The target was a RelE/ParE family toxin from a type II toxin-antitoxin system of Verrucomicrobiae: MAASVIFHHLVQKDVNGVLRYYADEVVEALAGLFYNALLRSVDRALTNPQHFHFLRDPVRRANIPKFPYHFLYRETPHGIRILVLRHHKRHPLFGMRRK

The starting binder was a nanobody of 122 residues: QWQLVESGGGLVQAGGSLRLSCTASGFFFDVLIVGWYRQTAGNEREWVAAINPGGGTNYADSVKGRFTISRDNAKNTVYLQMNSLKPEDTAVYYCAARVGFGRNFRGNYDYWGQGTPVTVSS

Folding the sequences together gives this model.
């Protein structure tokens, strides 16, 4: 059984917001670059969940290279659970109550 | 891994119909433009049709009126309904995707399936 990624149900809204922002306010190609960078970072976290440092045990922070966004995740028995995608300057409590 | 998987290809008589499916195993399907390309041996891939997140569609002139593209975001799937098939529709059909919300359907696509062969016999 391959390792799996589980998203908190609000992460879809987090991601759509960033993609819409780049597509509407900058250029659609930049939204595509962000999407690809996000997926590579998720894959890196899934492949080696301990690669990224703890923000606060058991929650880890994965920065998305070249973009001012990160996601928070925790390890699960079968992979990882992603809790939130947020801007580096977003309120530090944003998404911290997601389980 | 992020994947697109095509299905529904096969052998069909001219005048017949097939429905191709493209299912994404990746994430956030509802932000993707999904398109279909086809390729015959020795030729470059030909764009066939595409659909954006809002349901907007466009078709190549050679298939307009005969093919219909649709999507079901709950199933992460895009369909290509191919009616009134002709022998010249014989090709390997590829599904492709990229992030997009507008009507520029012919740009470079980032993700590709492995293809599903369609043969239309006379």

The site was mostly helical, spanning target residues Q12 to A23 and E28 to L46, with a strand bearing S4, V5 and F7 alongside. Residues are numbered sequentially along each chain, not by an antibody scheme. Nothing was measured experimentally; all structures and binding effects are computed predictions.

## Round 1: F28V

In the binder's CDR1 loop, F28 lay against target F7, V11, Q12, V15 and Y35. Swapping it for valine was computed to be favorable, and this variant became the working design. Valine kept the packing with F7, Q12 and V15, and its backbone hydrogen-bonded to Y35. Nearby, binder F27 moved from target V5 and F7 to Y35, binder W2 lost its bond to Y35, and the backbone of binder Q1 bonded to target D43. The smaller side chain probably let the loop settle differently.

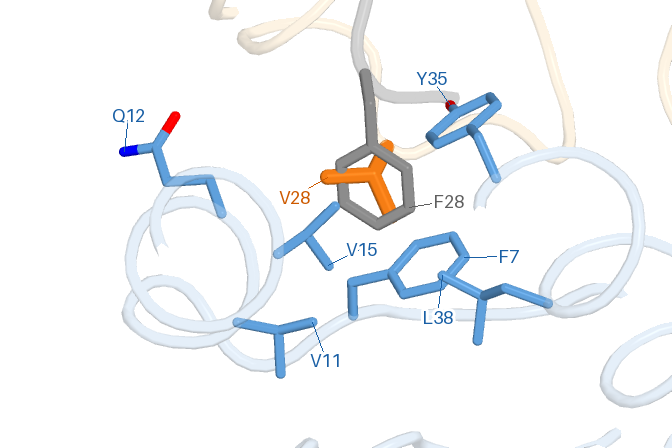
F28V near target F7, Q12, V15 and Y35, with the old side chain gray, the new one orange and target residues blue. Only one of the repeated predictions is pictured each time, with dashes for its possible hydrogen bonds; only those that persist from model to model count as bonds in the text.

## Round 2: F101V

Valine replaced F101 in CDR3, which touched target L19, R20 and A23 and made a backbone hydrogen bond to target E28. The swap was predicted to be neutral and was not kept. Valine lost the bond but rested against L19, A23 and E28, suggesting that the ring was dispensable.

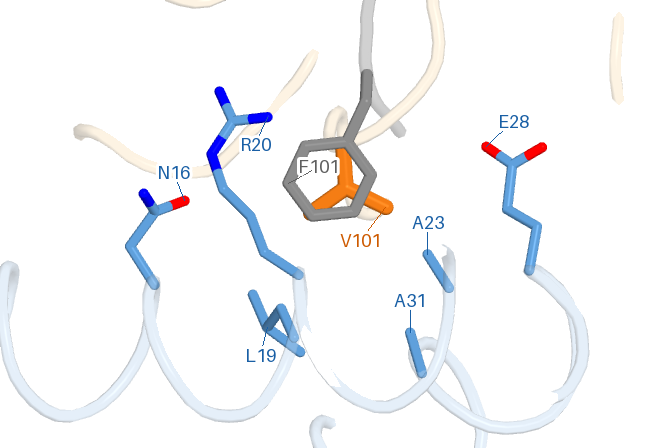
F101V beside target L19, R20, A23 and E28.

## Round 3: Y111W

CDR3 residue Y111, which leaned on target Y35 and L39, became tryptophan. This variant was predicted to bind far worse and was discarded. Tryptophan retained both contacts and added target N36, but binder Q1 lost its bond to target D43 and binder F27 left Y35. The larger ring may have displaced its neighbors.

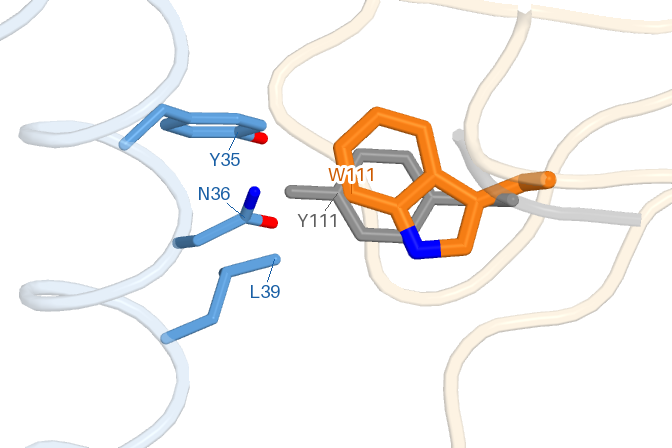
Y111W with target Y35, N36 and L39.

## Round 4: V31A

V31 in CDR1 sat among target V15, N16, L19 and Y35. Trimming it to alanine was computed to be strongly unfavorable, so valine stayed. Alanine only grazed N16 and L19, and the bond from binder Q1 to target D43 disappeared. Removing two methyl groups likely left a gap in a largely hydrophobic patch.

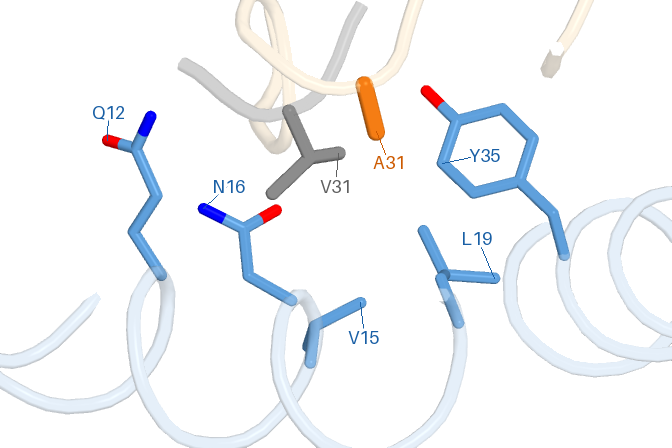
V31A among target V15, N16, L19 and Y35.

## Round 5: Y111L

Leucine took the place of binder Y111 and its ring against target Y35 and L39. The swap was predicted to be strongly deleterious and was dropped. Leucine found no lasting contact, binder F27 slid from target Y35 and L39 to F7, Q12 and V15, and binder Q1 released target D43. A flat ring seemed necessary to reach the helix and support this arrangement.

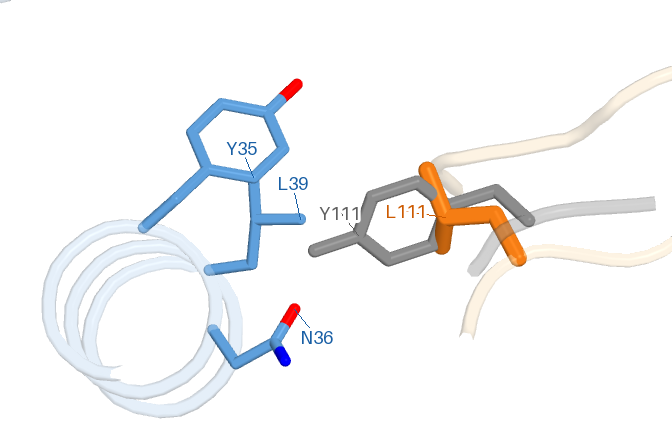
Y111L with target Y35, N36 and L39.

## Round 6: V28E

Binder V28, which touched target F7, Q12 and V15 and bonded through its backbone to Y35, became glutamate. The variant was predicted to bind far worse, and valine was retained. Glutamate kept the bond and packed against Q12, V15 and Y35, but lost F7, while binder Q1, D30 and V31 each shed a contact. Placing a charge among nonpolar side chains probably carried a desolvation cost.

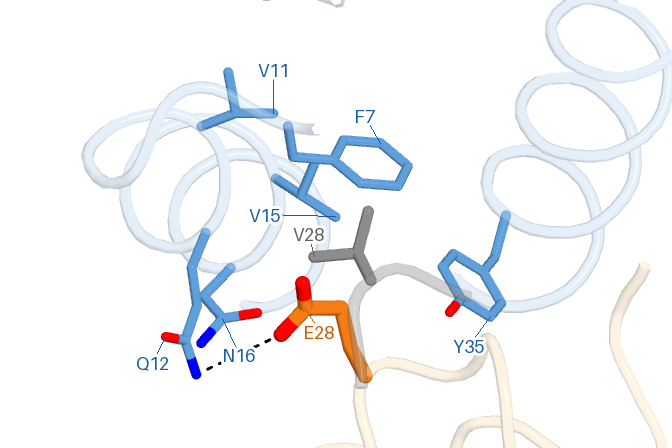
V28E near target F7, Q12, V15 and Y35.

## Round 7: D110T

D110 in CDR3 had no persistent target contact in the working design. Its swap to threonine was predicted to be beneficial and was carried forward with F28V. Threonine made no persistent contact either, so the contacts did not explain the gain. An effect on charge or loop shape was possible.

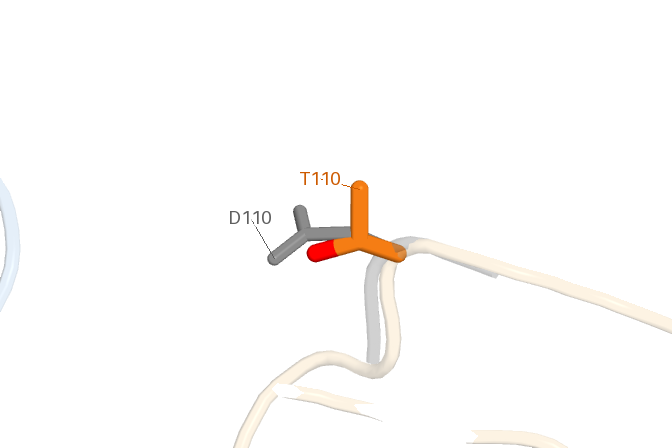
D110T, with no target residue close enough to draw.

## Round 8: F101Q

Binder F101 now touched target L19, R20, A23, E28 and A31, with its backbone bonded to E28. Glutamine here was computed to be unfavorable and was set aside. It traded all these contacts for a hydrogen bond to target N16. Binder V99 also lost target A31, and binder N104 lost a bond to target E28. Reaching toward N16 may have drawn the loop away from E28.

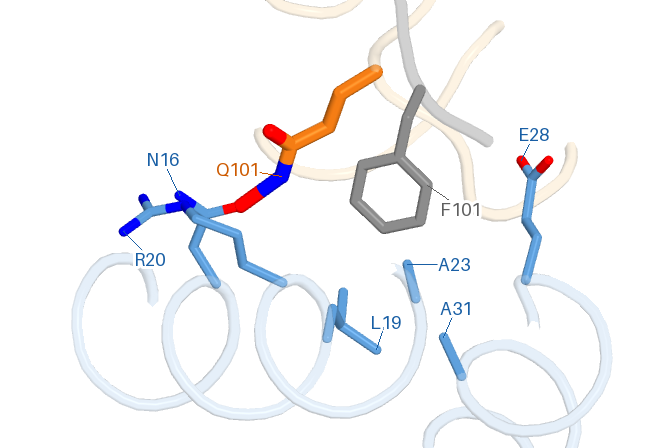
F101Q beside target N16, L19, A23 and E28.

## Round 9: F101Y

Tyrosine added a hydroxyl to binder F101, whose ring lay on the same target patch from L19 to A31. This variant was predicted to bind about as well, leaving the working design unchanged. Tyrosine preserved contact with target L19 and A23 and the backbone bond to E28. Binder N104 again lost its bond to target E28, apparently at little cost.

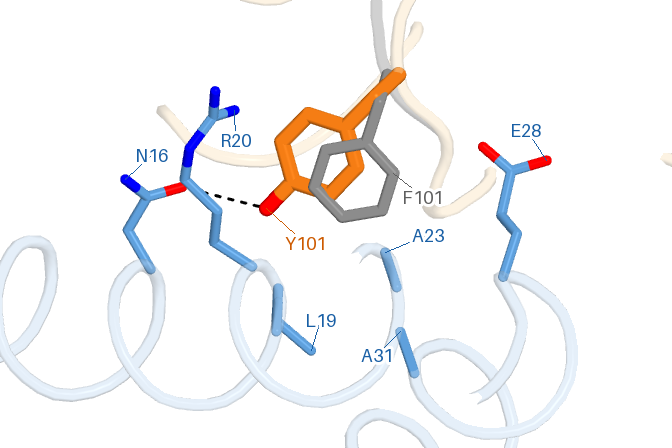
F101Y beside target L19, A23 and E28.

## Round 10: V28F

Binder V28, still against target F7, Q12 and V15, reverted to phenylalanine with T110 present. The reversal was predicted to be deleterious and was not adopted. The ring added packing with target V11 and Y35 and kept the backbone bond to Y35. However, binder Q1, V31 and V99 lost target D43, V15 and L19, respectively. Extra local packing seemed to come at the expense of the wider fit.

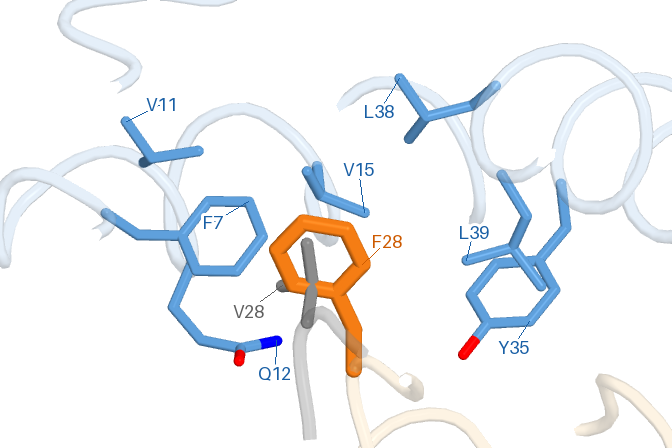
V28F near target F7, V11, V15 and Y35.

## Round 11: G26N

G26 in CDR1, which only brushed target F7 and L39, became asparagine. The swap was computed to be favorable and joined F28V and D110T in the working design. Asparagine lay against target V5 and hydrogen-bonded to its backbone, although binder N104 lost its bond to target E28. An amide pairs well with exposed backbone groups, and it probably anchored the loop to the strand.

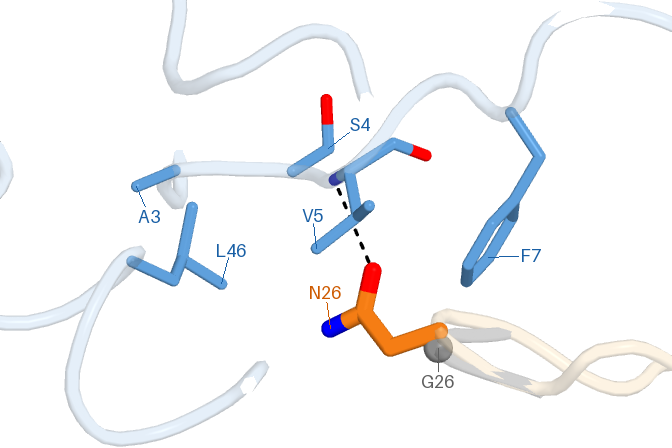
G26N alongside target S4, V5 and F7.

## Round 12: V28F

With N26 in place, phenylalanine again replaced binder V28, which contacted target F7, Q12, V15 and Y35. This time the variant was predicted to bind far worse, and valine remained. The ring met target F7, V11, V15 and L38, but the backbone bond to Y35 was gone. Binder F27 moved onto target V5 and F7, binder N26 lost its hold on V5, and binder Q1 lost target D43. The penalty may have grown because the bulky ring now disrupted the strand anchor too.

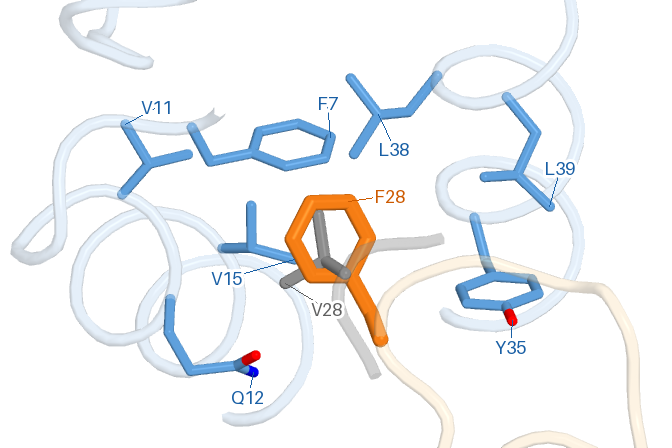
V28F near target F7, V11, V15 and L38.

## Round 13: F101S

Serine replaced binder F101, which covered target L19, R20, A23 and E28. The swap was predicted to be neutral, and phenylalanine stayed. Serine kept only the backbone bond to E28, and binder V99 lost target A31 and G32. Packing here evidently mattered little. Every tolerated residue at this position retained some contact with target E28, whereas glutamine had none.

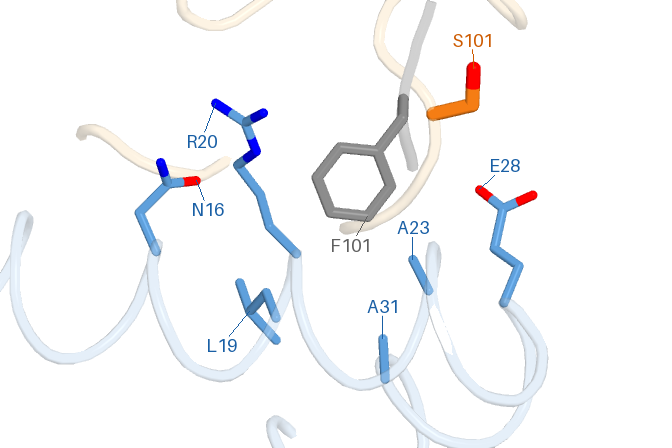
F101S beside target L19, R20, A23 and E28.

## Round 14: N26E

Binder N26, bonded to the backbone of target V5, became glutamate. This was computed to be strongly unfavorable and was rejected. Glutamate merely skimmed target S4, V5 and F7, while binder Q1 lost target D43 and binder W2 picked up target V42. Longer, charged and unable to donate a hydrogen bond, the new side chain probably could not pair with the strand.

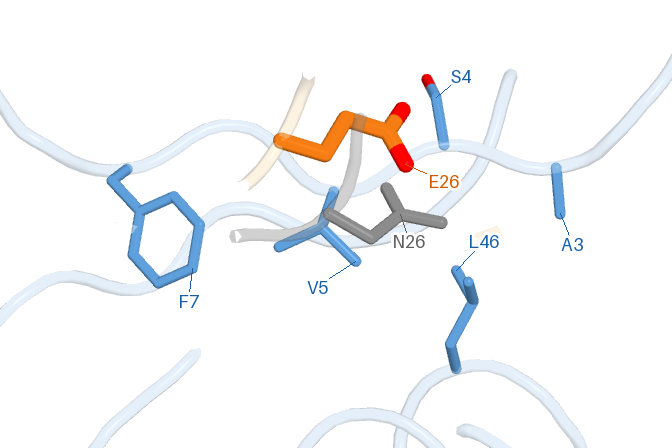
N26E alongside target S4, V5 and F7.

## Round 15: D30Y

D30 in CDR1 both touched and hydrogen-bonded to target Q12. With tyrosine there, the design was predicted to bind worse, so aspartate was kept. The ring still rested on Q12 but made no hydrogen bond, which likely accounted for the loss.

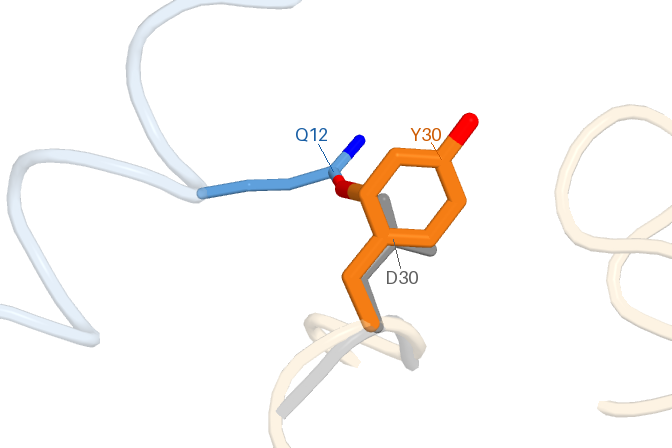
D30Y next to target Q12.

## Round 16: Y111F

By now binder Y111 hydrogen-bonded to target N36 as well as lying against Y35 and L39. Removing its hydroxyl by a swap to phenylalanine was predicted to be deleterious, and tyrosine stayed. The packing survived but the bond did not, and a regained bond from binder N104 to target E28 did not compensate. The hydroxyl therefore appeared to contribute beyond the ring itself.

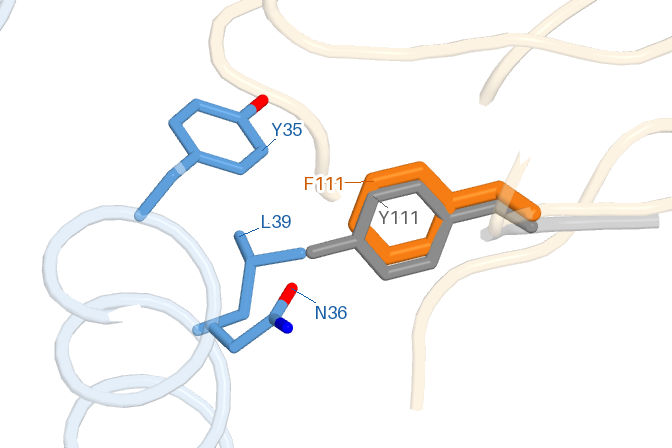
Y111F with target Y35, N36 and L39.

## The final design

The best design carried G26N, F28V and D110T and was predicted to bind far better than the starting nanobody: QWQLVESGGGLVQAGGSLRLSCTASNFVFDVLIVGWYRQTAGNEREWVAAINPGGGTNYADSVKGRFTISRDNAKNTVYLQMNSLKPEDTAVYYCAARVGFGRNFRGNYTYWGQGTPVTVSS

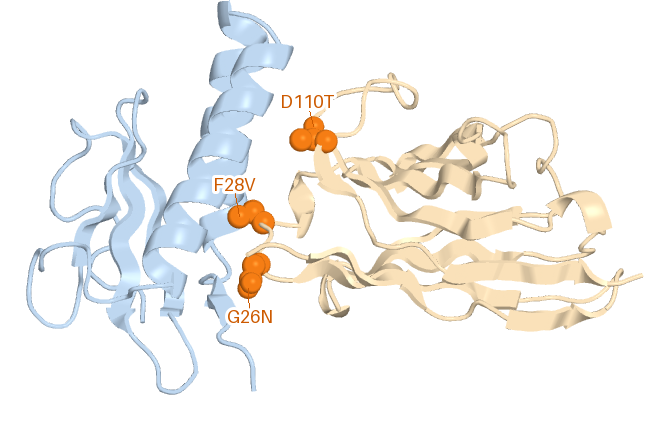
The final complex, with the target pale blue, the binder pale orange and the side chains changed by G26N, F28V and D110T as orange spheres.

The confidently modelled interface centered on target Y35, which was surrounded by binder F27, V28, V31, L32, V99 and Y111. Toward the edges, binder R98 formed a salt bridge with target E28, and the backbone of binder Q1 bonded to target D43. That bond vanished in every strongly unfavorable variant, perhaps as a sign of altered seating.

The predictions favored compact hydrophobic side chains at binder positions 28 and 31, with valine the best tried at each. They favored short polar partners at the rim, asparagine at 26 for the backbone of target V5 and aspartate at 30 for target Q12. At binder position 111 they favored tyrosine, which offered both a ring for the helix and a hydroxyl for target N36. Threonine was preferred to aspartate at 110 without an evident contact, and 101 accepted varied side chains where contact with target E28 survived. They disfavored a bulky ring at binder position 28, glutamate at 26 or 28, tyrosine at 30, alanine at 31, glutamine at 101, and every tested replacement of Y111, especially tryptophan and leucine.